# Side-chain changes in a minibinder against a Carnobacterium histidine kinase domain protein

The target is a histidine kinase N-terminal domain-containing protein from Carnobacterium.

Target sequence: MNQKIYDYLKKHDLEFIDYWVNEYYIHSNEHTLRASEKDYLIEYRKECLFLFQASLDTQMKKTNLSDICQGIGEDRAAMSTPFKEVYFNFFEYSKAMLEFLIQHKKEEKIAVSYEELLEYMLLVRKHETENSYAIYSGYMDYTFKAVL

Starting binder sequence: SDIFSEEEKEKLKKLVISILKEFREGGSEDKLNALADELYEIVKDLSIEDIFKVFFFMLEYAISIVDYDEDDIFDALFYAHLYVLIKVRRARQ

The predicted pose of the binder on its target:
């Protein structure tokens, strides 16, 4: 785990969530489906911040995101978001994180090498399978119970 | 912990190609279901988590070998995956 990158992301969590929302999520089909709902984007930003802070905490505490990710999957199924959109948004998030860090490295706001960035993102990706299964599990469990 | 023999991996790779081709060329429900039944026979005794890992393997393989829109790849392979998942859940009730 890279302490410089961890500390930077923890300090700049709101900046990263703004980047994700403004550069990625606002263009997504999920946002299009929900754009007319009062306060949806405000609540979505709160969810993203909570998830991001929890994700950083798991890097320090030998915990995992399984319960949180199952909750996300369940909530999206309850909202009738197509699973495809849930799945692609999850992987777009790590792409947005890498782009954010590269941009801030180029602006000299964080002093890390490109090798350090890649190593950090490989660590993040190592857990992507577990997290994606947890989202899938929550989504499918809700969906099959609702069809009973 | 490797759930795939080389023979099983080759069967899965061939199924990926067949599913993508059929989905792209018209999406005959009967033909897609027949291909999904082949997938079922390969994975029917696996845990739900391992069936998901097979789906993930098939997605990664497909993205690596075809120049199709990832959205279309997902739709095709998820159709087969959901077909299999429903069939597995019914058989295990």
């Amino acid at each position: 785990m890279n302490q410089k990158i961890y500390d930077y992301l923890k300090k700049h969590d709101l900046e990263f969530i703004d980047y994700w929302v403004n550069e990625y999520y606002i263009h997504s089909n999920e946002h299009t489906l929900r754009a007319s709902e009062k306060d949806y984007l405000i609540e979505y930003r709160k969810e993203c911040l909570f998830l991001f802070q929890a994700s950083l905490d798991t890097q320090m505490k030998k915990t995992n995101l399984s319960d949180i990710c199952q909750g996300i999957g369940e909530d999206r199924a309850a909202m009738s978001t197509p699973f495809k959109e849930v799945y692609f948004n999850f992987f777009e998030y790590s792409k947005a994180m890498l782009e954010f860090l590269i941009q801030h490295k180029k602006e000299e706001k964080i002093a890390v090498s490109y090798e350090e960035l890649l190593e950090y993102m490989l660590l993040v990706r190592k857990h992507e399978t577990e997290n994606s299964y947890a989202i899938y599990s929550g989504y499918m469990d809700y969906t099959f119970k609702a069809v009973l | 912990s490797d759930i795939f023999s080389e023979e099983e991996k080759e069967k899965l790779k061939k199924l990926v190609i067949s599913i993508l081709k059929e989905f792209r060329e018209g999406g005959s429900e009967d033909k897609l279901n027949a291909l999904a039944d082949e997938l079922y026979e390969i994975v029917k005794d696996l845990s739900i988590e391992d069936i998901f890992k097979v789906f993930f393997f098939m997605l990664e393989y497909a993205i690596s070998i075809v120049d199709y829109d990832e959205d279309d790849i997902f739709d095709a392979l998820f159709y087969a995956h959901l077909y299999v998942l429903i069939k597995v859940r019914r058989a295990r009730q």

All structures here are computed rather than measured, as is every verdict on whether a mutation strengthens, weakens or maintains binding.

## Helix 3 and the target's tyrosines

The first round mutates the binder's phenylalanine 52 to tyrosine, and predicted affinity stays about the same. Phe52, on helix 3, rests against the target's Ser132, Tyr133 and Tyr136. In a shifted pose, Tyr52 leaves Ser132, reaches Ser137 and Met140, and hydrogen bonds to Asp141. Gains and losses elsewhere, including a broken salt bridge from binder Asp75 to target Lys84, may cancel out. The starting design remains the template, the best design so far, on which each new mutation is made.

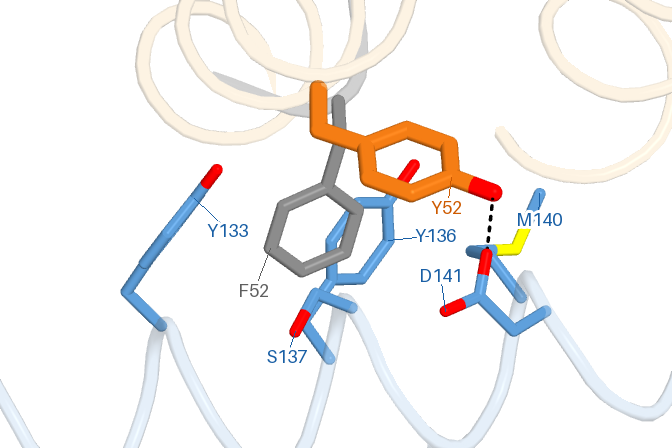
Phenylalanine 52 (gray) to tyrosine (orange), with the old binder laid onto the new pose and target Tyr133, Tyr136, Ser137, Met140 and Asp141 in blue. Each close-up shows one of several predicted models, with close polar atoms joined by dashes; the text goes by what most predictions agree on, which may be fewer bonds.

Changing phenylalanine 52 to leucine ranks lower. The calculation cannot place this variant reliably on the target, so there are no new contacts to inspect. Leucine plausibly gives up the ring's packing against the target's tyrosines while offering no polar interaction in exchange.

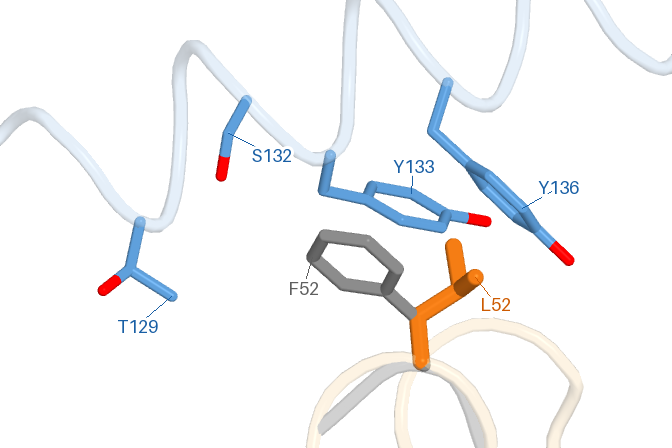
Phenylalanine 52 to leucine, laid onto the template's pose beside target Thr129, Ser132, Tyr133 and Tyr136.

Farther along helix 3, mutating leucine 59 to glutamine decreases predicted affinity. Leu59 lies against the target's Tyr87, whereas the variant has no dependable binding arrangement. A polar amide is probably a poorer partner for that ring than a hydrocarbon side chain.

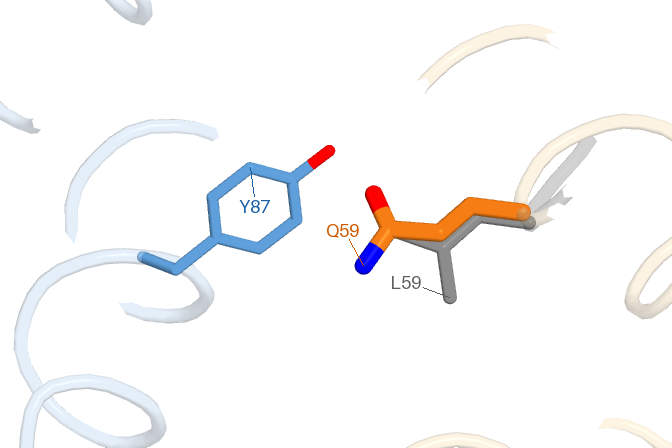
Leucine 59 to glutamine, laid onto the template's pose beside target Tyr87.

The next round takes the binder's phenylalanine 52 to methionine, which the calculation disfavors. The binder's placement again becomes uncertain. Methionine is more flexible than leucine but likewise lacks a ring or a good hydrogen-bonding group, suggesting that hydrophobicity alone is not enough here.

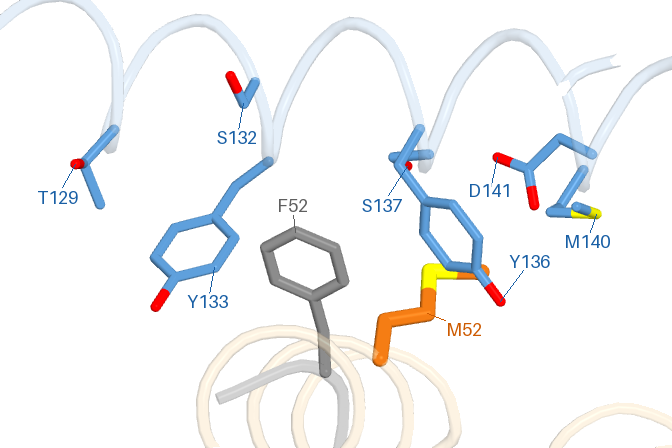
Phenylalanine 52 to methionine among target residues including Ser132, Tyr133, Tyr136 and Asp141.

## Helix 4 and the target's C-terminal helix

On the binder's helix 4, arginine 89 to aspartate ranks below the template. Arg89 forms a salt bridge with the target's Asp141 and leans on Phe144. No trustworthy pose emerges for the variant. Aspartate would bring a negative charge toward another one, and it is probably too short to cover the ring.

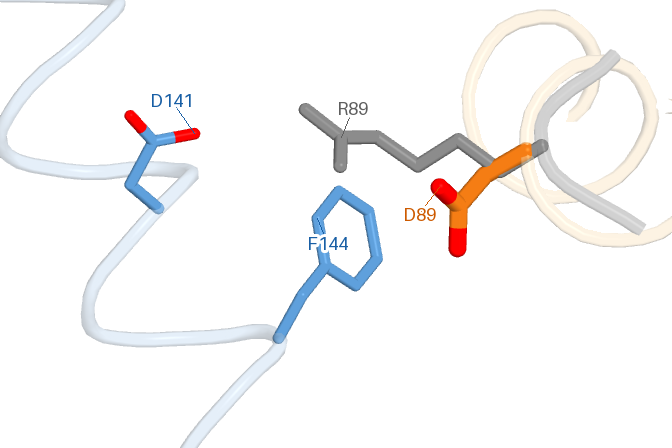
Arginine 89 to aspartate, laid onto the template's pose near target Asp141 and Phe144.

With the binder mutation phenylalanine 78 to glutamine, predicted affinity decreases. Phe78 sits against the target's Phe83 and Met140, and the variant cannot be positioned with confidence. The likely cost is burying an amide on a greasy surface that does little to replace its hydrogen bonds with water.

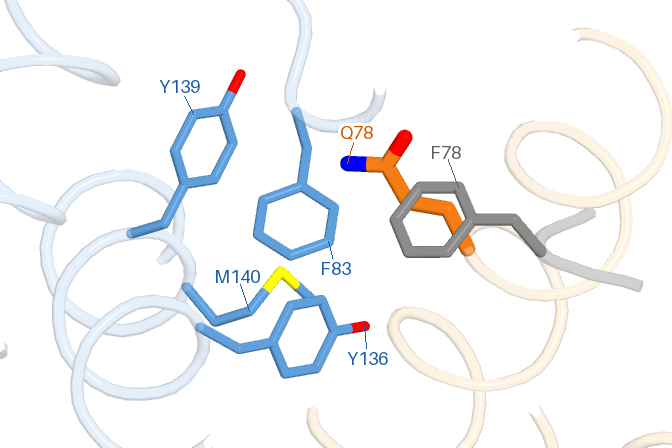
Phenylalanine 78 to glutamine, facing target Phe83, Tyr136, Tyr139 and Met140.

## The Tyr133 region and the binder's periphery

Mutating the binder's phenylalanine 52 to asparagine increases predicted affinity. Asn52 keeps contact with the target's Tyr133, releases Ser132 and Tyr136, and hydrogen bonds to Asp141. The pose shifts so that binder Lys53 and Phe56 also meet Tyr133, and Glu49 gains a backbone hydrogen bond to it. Meanwhile, binder Leu59 and Asp75 lose their respective contacts with target Tyr87 and Lys84.

Tyrosine also reaches Asp141, with no net benefit, so that bond is unlikely to be the whole explanation. Asparagine may succeed by supplying it from a side chain small enough to let helix 3 settle around Tyr133. This variant becomes the template.

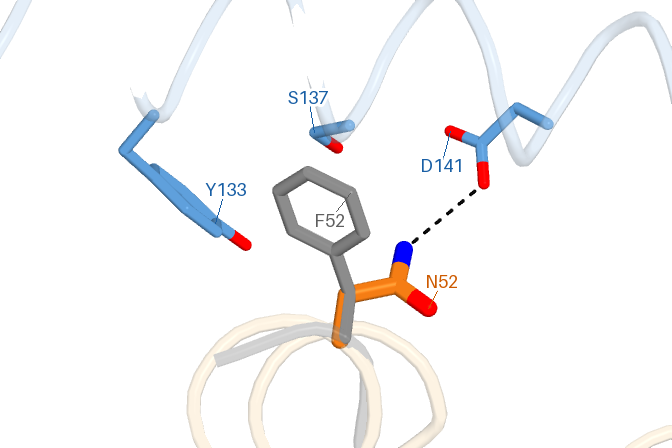
Phenylalanine 52 to asparagine, with the old binder laid onto the new pose near target Tyr133, Ser137 and Asp141.

On the binder's helix 1, glutamate 22 to valine leaves the ranking essentially unchanged. Neither side chain makes lasting contact with the target, which probably explains why removing a charge matters so little. The template keeps Glu22.

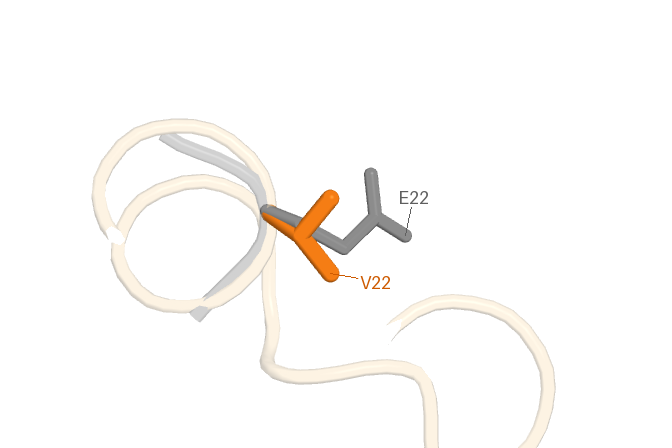
Glutamate 22 to valine, with no target residue near enough to draw.

Back on helix 3, phenylalanine 56 to leucine causes a large decrease in predicted affinity. In the current template, Phe56 covers the target's Ser132, Tyr133 and Tyr136, the very residues that Phe52 touches in the starting design. With leucine, the calculation finds no convincing pose. A smaller aliphatic group seems unable to stand in for the broad ring.

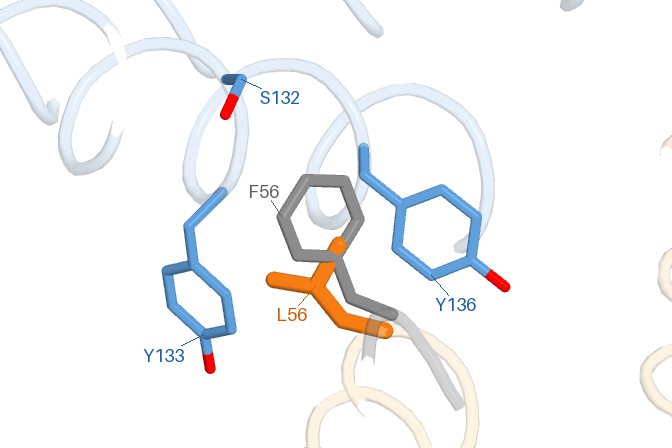
Phenylalanine 56 to leucine beside target Ser132, Tyr133 and Tyr136.

The binder mutation lysine 53 to tyrosine is disfavored by the calculation. Both side chains lie against the target's Tyr133, but in the variant the neighboring Asn52 no longer does. The added ring finds no new partner and may disturb the existing fit.

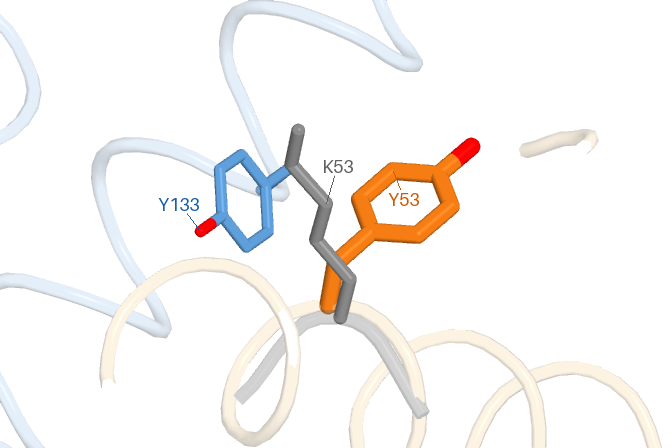
Lysine 53 to tyrosine next to target Tyr133.

In a binder loop, tyrosine 68 to valine ranks about level with the template. Valine touches the target's Phe88 just as tyrosine does, so this contact does not appear to need an aromatic ring or a hydroxyl. The mutation is not carried forward.

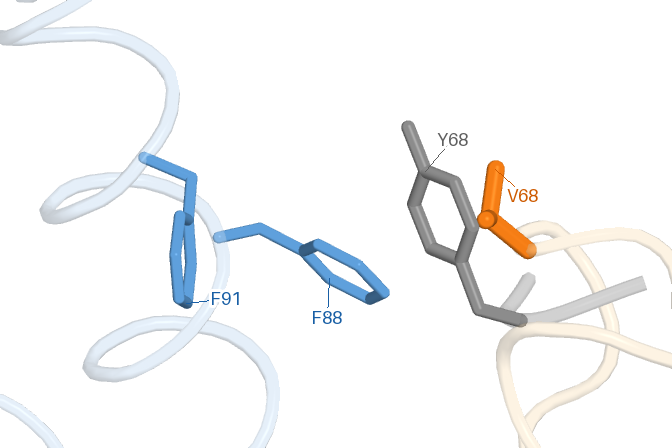
Tyrosine 68 to valine near target Phe88 and Phe91.

Another round changes the binder's phenylalanine 56 to isoleucine, and the design ranks far lower. As with leucine, a defined contact with target Ser132, Tyr133 and Tyr136 gives way to an unresolved pose. Branching the side chain differently does not help, which supports the inference that this site needs phenylalanine's size or flat aromatic face.

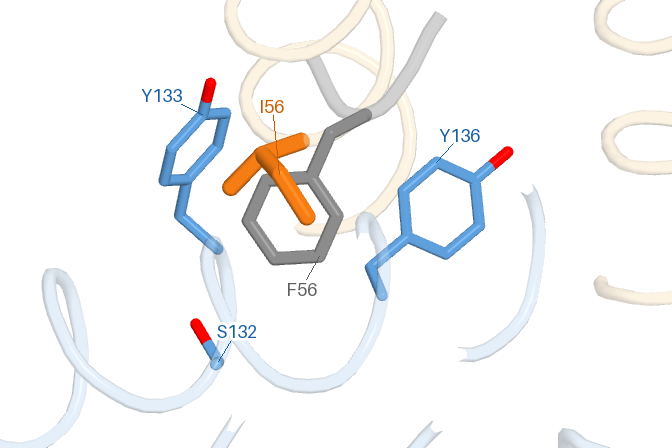
Phenylalanine 56 to isoleucine beside target Ser132, Tyr133 and Tyr136.

## The aromatic surface around Phe83, Tyr87 and Phe88

When helix 3 carries isoleucine 63 to phenylalanine, predicted affinity decreases. Ile63 contacts the target's Tyr87, and Phe63 extends to Phe88 as well. Binder Glu70 also gains contact with Phe88, but Tyr68 loses it, and binder Leu82 parts from target Phe144. The larger side chain may gain its extra reach at the expense of packing elsewhere.

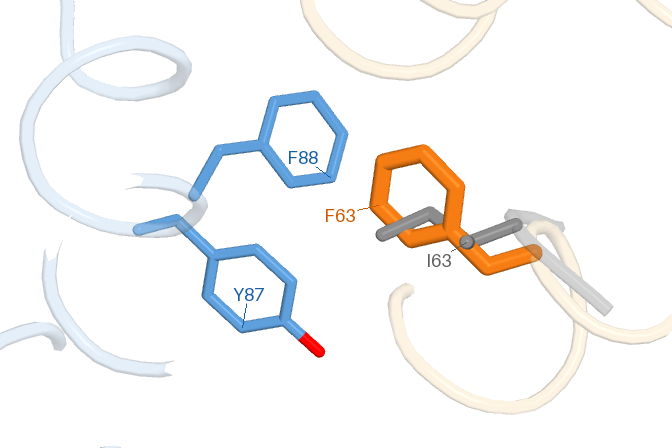
Isoleucine 63 to phenylalanine alongside target Tyr87 and Phe88.

On helix 4, phenylalanine 78 to leucine is favored by the calculation. In this template Phe78 touches the target's Phe83, Tyr136, Tyr139 and Met140, while Leu78 holds steadily only to Met140. The contacts alone do not explain the gain. Together with the glutamine result on the starting design, it suggests a site that prefers a nonpolar side chain and accommodates a smaller one more comfortably. Leu78 joins Asn52 in the template.

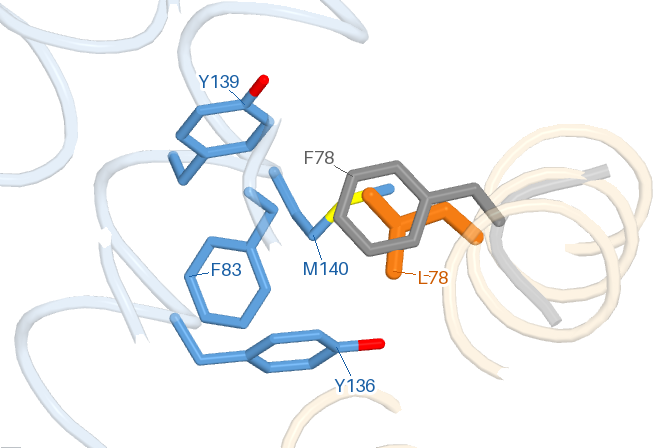
Phenylalanine 78 to leucine, facing target Phe83, Tyr136, Tyr139 and Met140.

## The target surface from Tyr133 to Leu148

Mutating isoleucine 48 to arginine on the binder's helix 3 ranks higher. Ile48 has no persistent partner on the target, whereas Arg48 forms a salt bridge with Asp141 and lies against Phe144. Arginine seems well suited to an acid beside an aromatic ring, since its long side chain offers both a positive tip and a packing surface. Arg48 is added to the template.

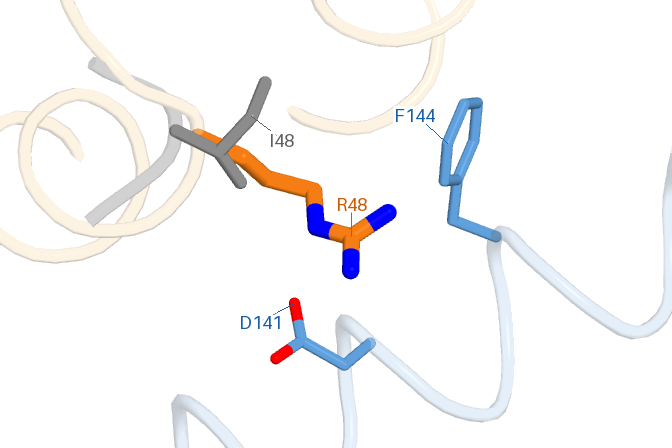
Isoleucine 48 to arginine near target Asp141 and Phe144.

At the adjacent binder position, glutamate 49 to serine has little effect on predicted affinity. Glu49 rests on the target's Tyr133 and hydrogen bonds to it and to Ser137, but it also sits near the like charge of Asp141. Ser49 retains only the backbone hydrogen bond to Tyr133. Relief from repulsion may offset the lost side-chain interactions. Glu49 stays in the template.

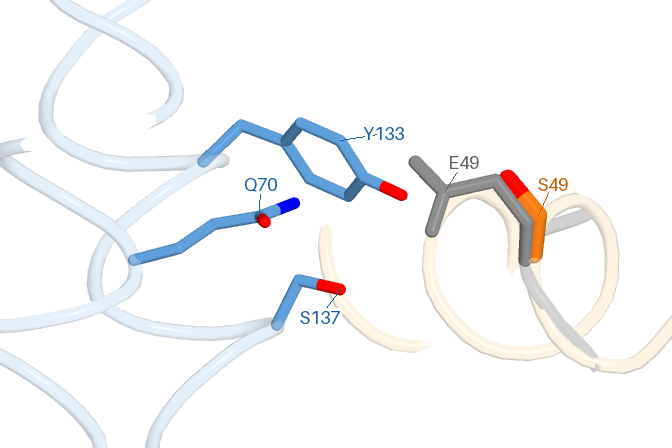
Glutamate 49 to serine with target Gln70, Tyr133 and Ser137.

On helix 4, histidine 81 to asparagine is strongly disfavored by the calculation. His81 hydrogen bonds to the target's Tyr136 and nestles against both Tyr136 and Met140. Asn81 preserves the hydrogen bond but loses the packing. Farther away, binder Glu49 loses its side-chain contacts with target Tyr133, and binder Ile86 separates from target Phe144. The histidine ring therefore appears to help seat the wider interface in a way the hydrogen bond alone cannot.

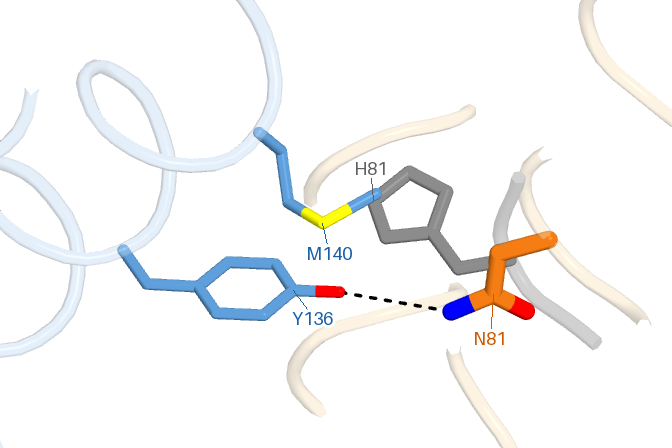
Histidine 81 to asparagine beside target Tyr136 and Met140.

Changing the binder's arginine 89 to lysine leaves predicted affinity roughly where it is. In this template Arg89 no longer pairs with the target's Asp141 and instead lies along Phe144 and Leu148. Lysine does the same, and binder Leu78 picks up a contact with target Tyr139. Either long, positive side chain seems adequate, in contrast to the short, negative aspartate tried earlier. The template retains Arg89.

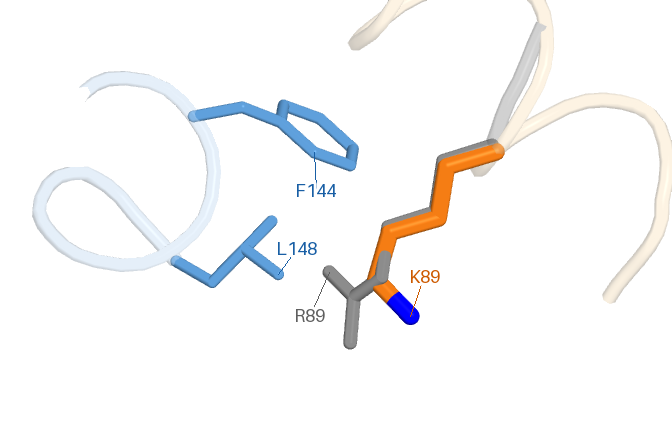
Arginine 89 to lysine next to target Phe144 and Leu148.

## The interface as a whole

The best design combines isoleucine 48 to arginine, phenylalanine 52 to asparagine and phenylalanine 78 to leucine. It ranks far higher than the starting design, and its interface is predicted with confidence.

Final binder sequence: SDIFSEEEKEKLKKLVISILKEFREGGSEDKLNALADELYEIVKDLSREDINKVFFFMLEYAISIVDYDEDDIFDALLYAHLYVLIKVRRARQ

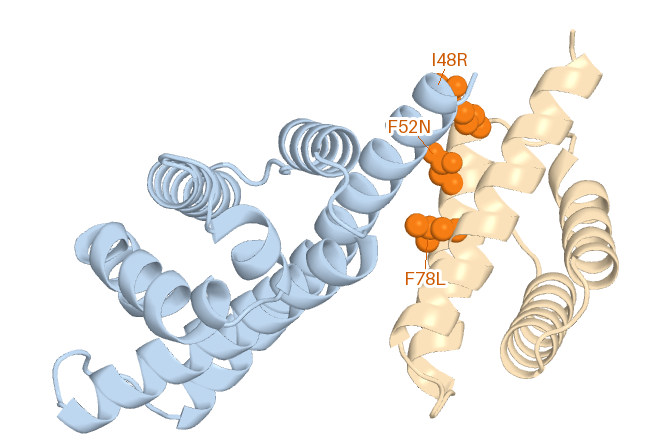
The final complex, with the target in pale blue, the binder in pale orange and the side chains that differ from the start as orange spheres.

The predictions favor a binder that presents helices 3 and 4 to the target's largely aromatic surface and supplies polar partners for its Asp141. On helix 3, that means a long, positive arginine at position 48 and a compact, hydrogen-bonding asparagine at 52, which in the final model bonds to both Ser137 and Asp141 of the target. Position 56 calls for a phenylalanine ring across target Ser132, Tyr133 and Tyr136. Binder Lys53 and Ile63, against target Tyr133 and Tyr87 respectively, are preferred to the bulkier aromatics tried in their place.

On helix 4, the calculation favors a moderately sized hydrophobic residue at 78, where leucine meets target Phe83 and Met140 in the final model. It also favors histidine at 81 for combined packing and hydrogen bonding, and arginine or lysine at 89. Binder Phe74 sits among target Phe83, Lys84, Tyr87 and Phe88, Asp71 pairs with Lys84, and binder Leu82, Leu85 and Ile86 gather around target Phe144, although no round tests these positions.

The largest predicted penalties come from replacing the ring of binder Phe56 or His81 with a smaller side chain. The predictions also argue against leucine or methionine at 52, glutamine at the hydrophobic positions 59 and 78, and aspartate at 89. Binder positions 22, 49 and 68 tolerate the mutations tried, with no clear predicted gain.